Researcher: The target is a putative restriction endonuclease domain-containing protein from Gordonia.

Target sequence: MKVLPEFEVVLNADYRPTIRVPDLVVCRRNAGGRSLVARDVLLAVEIVSPSSRRVDHVTKREEYAAAGIQDYWIVDLDREVRLTALTLTKDGYDEVAATGEFFSDKPFPMRLDLHSLTT

Starting nanobody, numbered sequentially like the target: QVQLQESGGGLVQAGGSLRLSCTASGRTSSSMVLGWFRQAPGKDREFVAAIVGREVGTDNAGSVKGRFTISRDNAKNTVYLQMNSLKPEDTAVYYCAALVFSVGDELDLKLYWGQGTQVTVSS

Structure prediction before any mutation:
């Protein structure tokens, strides 16, 4: 798998396609070309600040869920760096992690350490 | 491992300008998120600005909006914070931060911090 910054993702392919550019996307190594389609996205990552939090959290959450993006991380850059990990269910996204250290083996092995402060 | 080196801090009169630089070295990637936080004496650390390619945000509670600009030189793995119209309230230690994805048998996400650079704005 590979990580692509600011890469176009086609959320639907209708006559008026919805295209979004996540701050980061994790996809299969051989996926891509000029853009990705939603099924190629293993994880979408959005980086939010206090000024952008409401828009990114609500609008993109609904759009990514409708497109079937299975995993979606919101990395919050406020006083502390925090993570909200969202996993898609039949009823929309469920929150499965929040802050600090995080480990999951679904949909693939993931490890997070946001506590470190290098001095 | 990723190392972050800040520079450009110092003493400046109110209304003046400074440009902070932070250079990342070691196991860097083009996908890392680079940013700035600051911590004033007796206060919690707060977000200032971050960039991954296009702007992620520079509007922290309105206090720095329009005065600070973040930019990135990908060839040098360097992020810059241009600080204009400085106020005494901007006095703080400014920390560079990097959020780095590592891809192998698993996806690792790690947060690295620089040592900090002091910015002091005198009235």

Modeller: Every structure and binding outcome here is a computed prediction, not a measurement.

Researcher: What does the first step, S30->H + A50->T + D108->Y + L109->E in the binder, do?

Modeller: It is predicted to be strongly deleterious. Binder L109 rests against target W73 and L112, with backbone hydrogen bonds to R111 and D113. Burying a charge there is probably costly, but the variant has no reliable pose and no mutation is isolated.

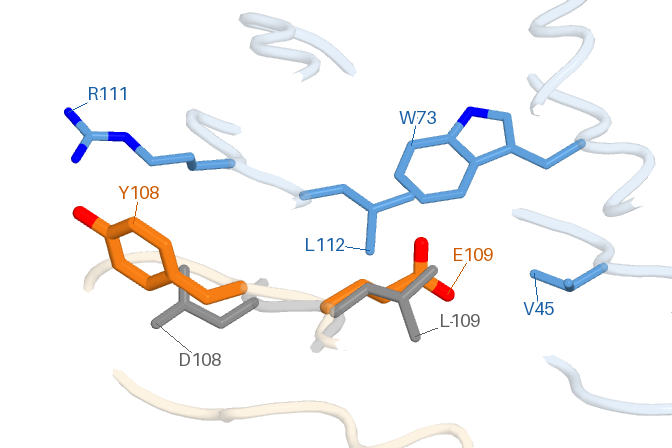
L109->E and D108->Y near target W73, R111 and L112, with old side chains gray, new ones orange and target residues blue. Here and below, any dashes link polar atoms that lie close in one sampled model; only those that persist from model to model count as bonds in the text.

Researcher: And V33->T + V103->I + E106->D + L107->R?

Modeller: This is predicted to impair binding severely. Binder V33 originally touches target I47, while L107 sits against target W73, F108 and M110. Threonine and arginine may be too polar for these surfaces, though the new arrangement is uncertain.

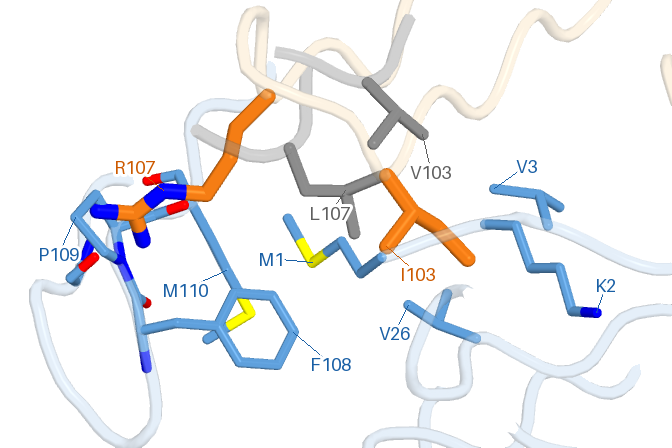
L107->R and V103->I, overlaid on the earlier pose, near target M1, F108 and M110.

Researcher: What about S31->E + D59->E + L107->I?

Modeller: The prediction is roughly neutral. Binder I107 keeps hydrophobic contacts and the backbone bonds to target P109 and R111. Binder E59 gains hydrogen bonds to target S49 and S52, perhaps offsetting the one position 31 loses to target V3.

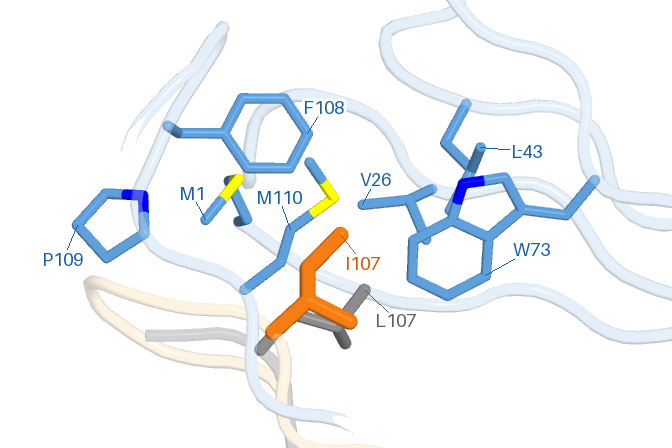
L107->I beside target V26, W73 and F108.

Researcher: How does E55->R + F101->L fare?

Modeller: It is predicted to improve binding and becomes the running best. Binder E55 has no stable partner, whereas arginine forms salt bridges with target E6 and D23, plausibly suiting this acidic patch. Binder L101 keeps target L24 and trades V45 for V3. Either mutation could contribute.

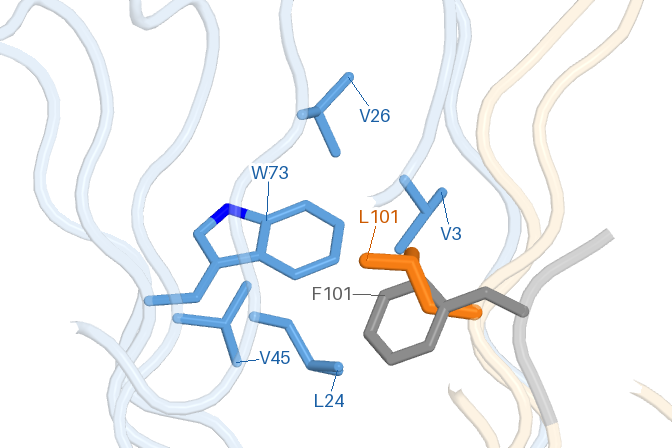
F101->L among target V3, L24 and V45.

Researcher: From there, V33->E + L101->M?

Modeller: A strongly deleterious effect is predicted. Binder M101 still touches target V3 and L24, and E33 still meets target I47. A carboxylate against that hydrophobic side chain is the likelier problem, although the pair is not separated.

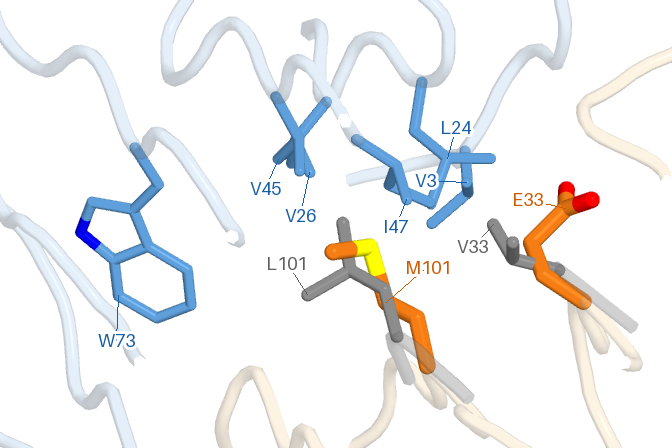
L101->M and V33->E near target V3, L24 and I47.

Researcher: What comes of V52->A + L107->I + K110->Y?

Modeller: Binding is predicted to be greatly impaired. The shorter binder A52 loses target E6, Y110 loses target D113, and backbone bonds to target P109, R111 and D113 disappear. Isoleucine at 107 keeps its backbone bonds in the earlier step, so it seems an unlikely sole cause.

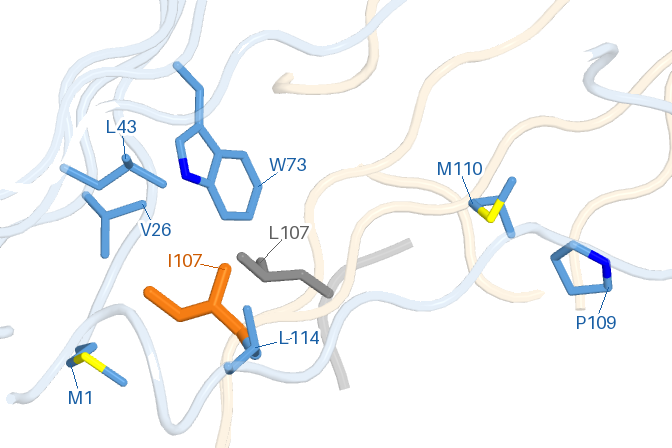
L107->I near target M1, V26 and P109.

Researcher: And E106->Y + L107->F + D108->T?

Modeller: These are predicted to be about neutral. Binder Y106 gives up the salt bridge to target R111 but adds contact with F103 and M110, possibly an even trade. Binder F107 preserves the backbone bonds, and T108 leans on target R111.

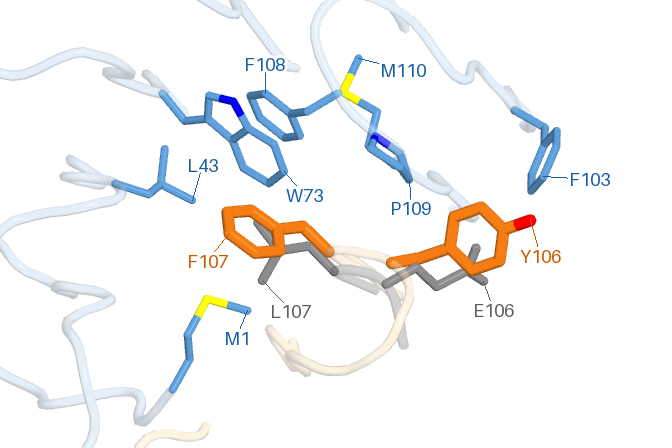
L107->F and E106->Y near target W73, F103 and F108.

Researcher: What about S31->L + G53->N + R54->Y + L109->E?

Modeller: That set is predicted to be strongly deleterious. No dependable pose emerges, so its contacts are unknown. Glutamate again replaces the leucine lying against target W73, L112 and L114, which suggests, without proving, that this site rejects acids.

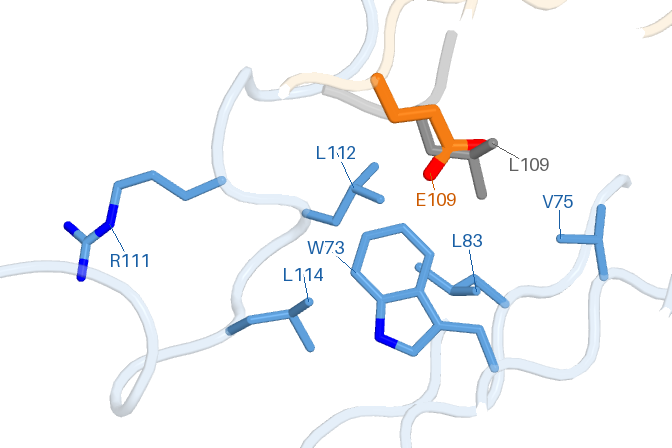
L109->E beside target W73, L112 and L114.

Researcher: How about V52->I + G53->I + D105->S + L109->V?

Modeller: The predicted effect is essentially neutral. Binder V109 loses target L114 but retains W73, L112 and the backbone bonds, so a smaller hydrophobic residue appears tolerable. Binder I53 reaches target P5, while the salt bridge to target R111 is lost.

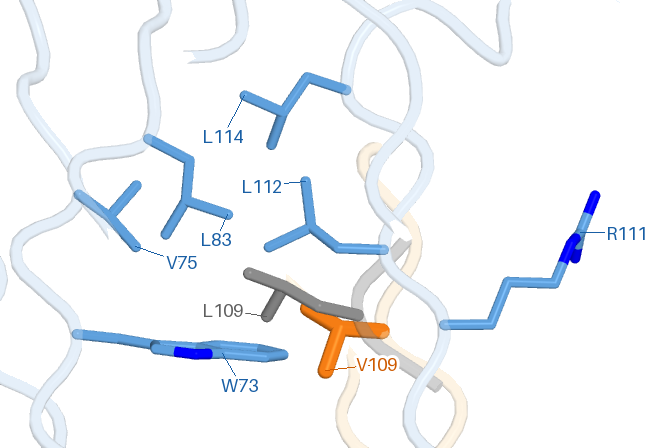
L109->V beside target W73, L112 and L114.

Researcher: What does G53->H + R54->T + G57->I do?

Modeller: It is predicted to be beneficial, and all three mutations enter the running best. Binder H53 lies against target P5 and E6, and both H53 and T54 add hydrogen bonds to E6. Binder I57 covers target I47 and S49. Replacing the glycines plausibly fills unused space, though the credit belongs to the set.

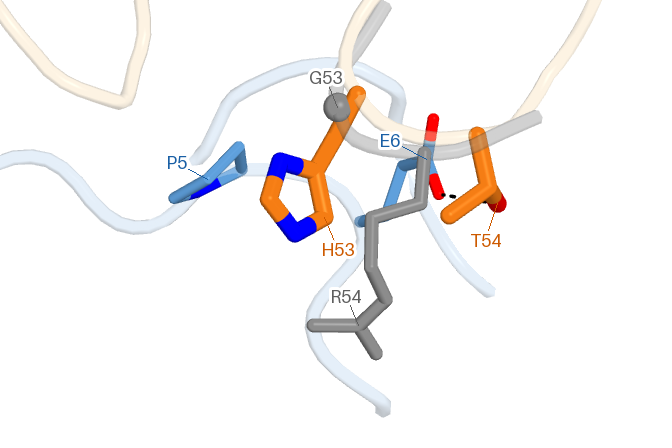
G53->H and R54->T beside target P5 and E6.

Researcher: Next, D105->P + L107->I + K110->R?

Modeller: This is predicted to be close to neutral. Binder I107 adds target M1, L43 and W73, while P105 only grazes the target. Binder R110 reaches target L117 but also nears the positive R111, which may cancel any gain.

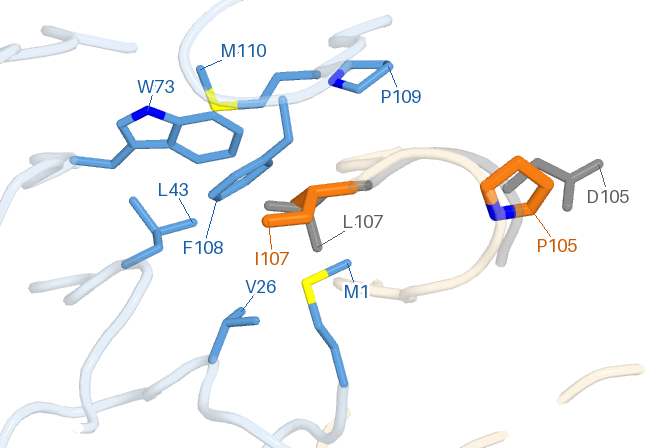
L107->I and D105->P near target L43, W73 and P109.

Researcher: And just L107->I + K110->R?

Modeller: Again the prediction is about neutral. Binder R110 now forms a salt bridge with target D113, yet stays near target R111. The proline seems to matter little, and the broader contacts of binder I107 bring no evident net benefit.

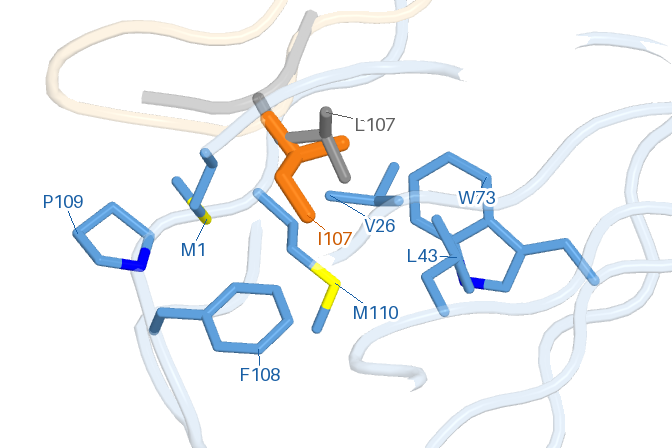
L107->I among target L43, W73 and M110.

Researcher: What happens with V52->Y + D105->I + L107->Y + L109->D?

Modeller: It is predicted to impair binding sharply. The binder shifts, positions 107 and 109 lose their close packing and backbone bonds, and H53 and T54 lose backbone bonds to target E6. An acid at binder 109 is again a suspect, though never seen alone.

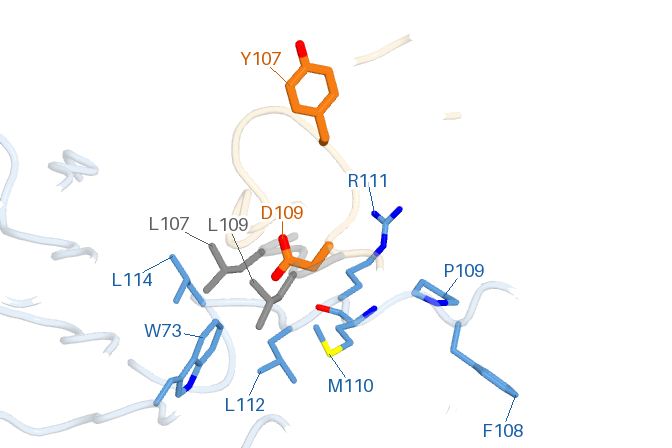
L109->D and L107->Y near target W73, F108 and L112.

Researcher: And I57->H + D59->L + L99->V + Y112->T?

Modeller: The combination is predicted to be deleterious. Binder H57 keeps target I47 but loses S49, and V99 no longer reaches target V75. Binder L59 and T112 offer little contact in return, so reduced packing may explain it.

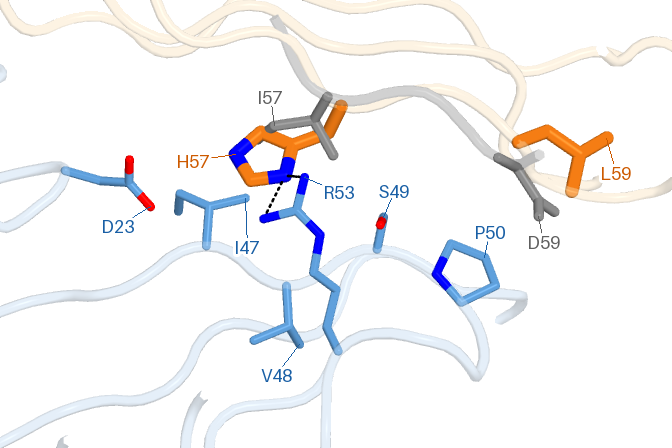
I57->H and D59->L near target I47, S49 and P50.

Researcher: What about T54->A + L99->H?

Modeller: Impaired binding is predicted. Binder A54 lacks threonine's hydroxyl and loses the hydrogen bonds to target E6, while H99 moves from target V75 to V81. The whole pose shifts, and either mutation could be responsible.

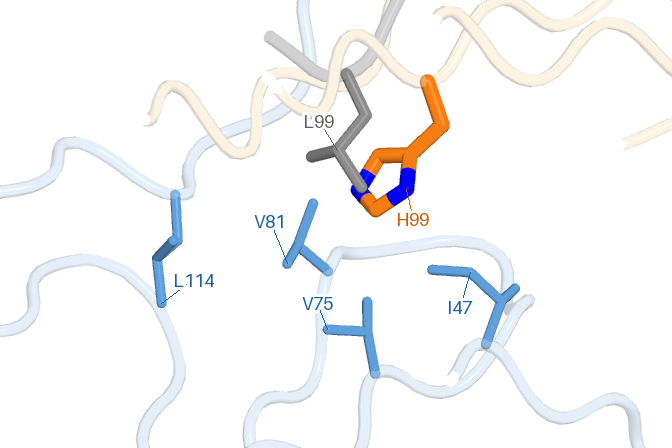
L99->H near target V75 and V81.

Researcher: How does R55->H + L107->I + D108->T + K110->R fare?

Modeller: It is predicted to improve binding and becomes the running best. Binder H55 hydrogen-bonds to target D23 in place of a salt bridge, and I107 meets target L43, W73 and F108. Binder R110 pairs with target D113, now without crowding R111. Since the mutations at 107 and 110 are neutral as a pair, H55 or T108 probably matters, but their own contacts do not explain why.

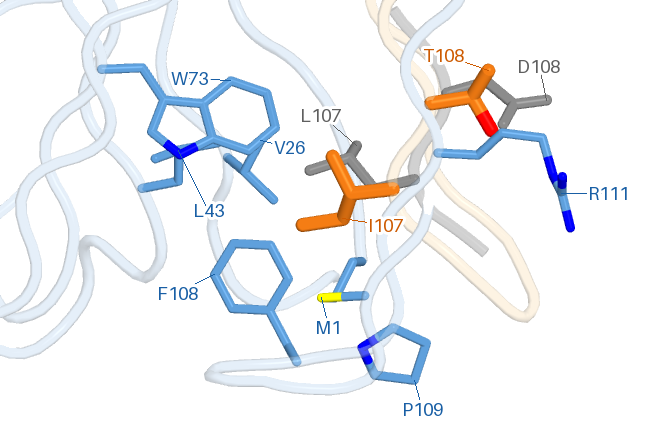
L107->I and D108->T near target W73, F108 and R111.

Researcher: And S31->F + I107->Y + T108->I + L111->R?

Modeller: This step is predicted to be deleterious. The new aromatic rings find hydrophobic partners, but binder R111 loses target V81 and the backbone bond to target D113. A charge in this leucine's place may outweigh the added packing.

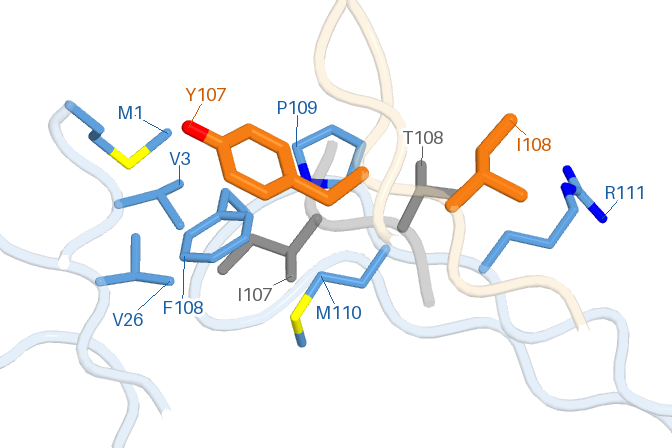
I107->Y and T108->I near target V26, F108 and R111.

Researcher: Which design is best overall?

Modeller: The one carrying G53->H + R54->T + E55->H + G57->I + F101->L + L107->I + D108->T + K110->R. It is predicted to bind far better than the start, with a confidently modelled interface.

Final sequence: QVQLQESGGGLVQAGGSLRLSCTASGRTSSSMVLGWFRQAPGKDREFVAAIVHTHVITDNAGSVKGRFTISRDNAKNTVYLQMNSLKPEDTAVYYCAALVLSVGDEITLRLYWGQGTQVTVSS

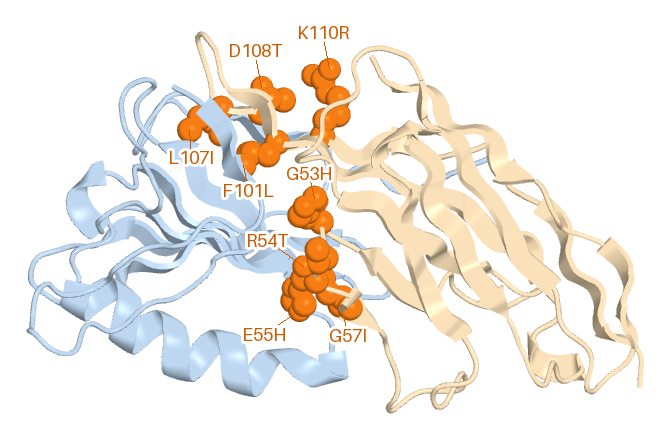
The final complex, with the target pale blue, the binder pale orange and side chains that differ from the start as orange spheres.

Researcher: What does this target want from a binder?

Modeller: The predictions favor a CDR3 whose backbone pairs with target P109, R111 and D113, with hydrophobic side chains at binder 107, 109 and 111. Leucine, isoleucine or phenylalanine fits at 107, leucine or valine at 109, and leucine at 111. Nearby, binder L99 and L101 cover target V75, V3 and L24, and R110 complements target D113.

In CDR2, they favor binder H53, T54 and H55 hydrogen-bonding to the acidic patch of target E6 and D23, with I57 against target I47.

They disfavor acids at binder 33 and 109, arginine at 107 or 111, and replacing L99. These lessons are inferred from grouped mutations, and the most consistent is to keep 109 hydrophobic.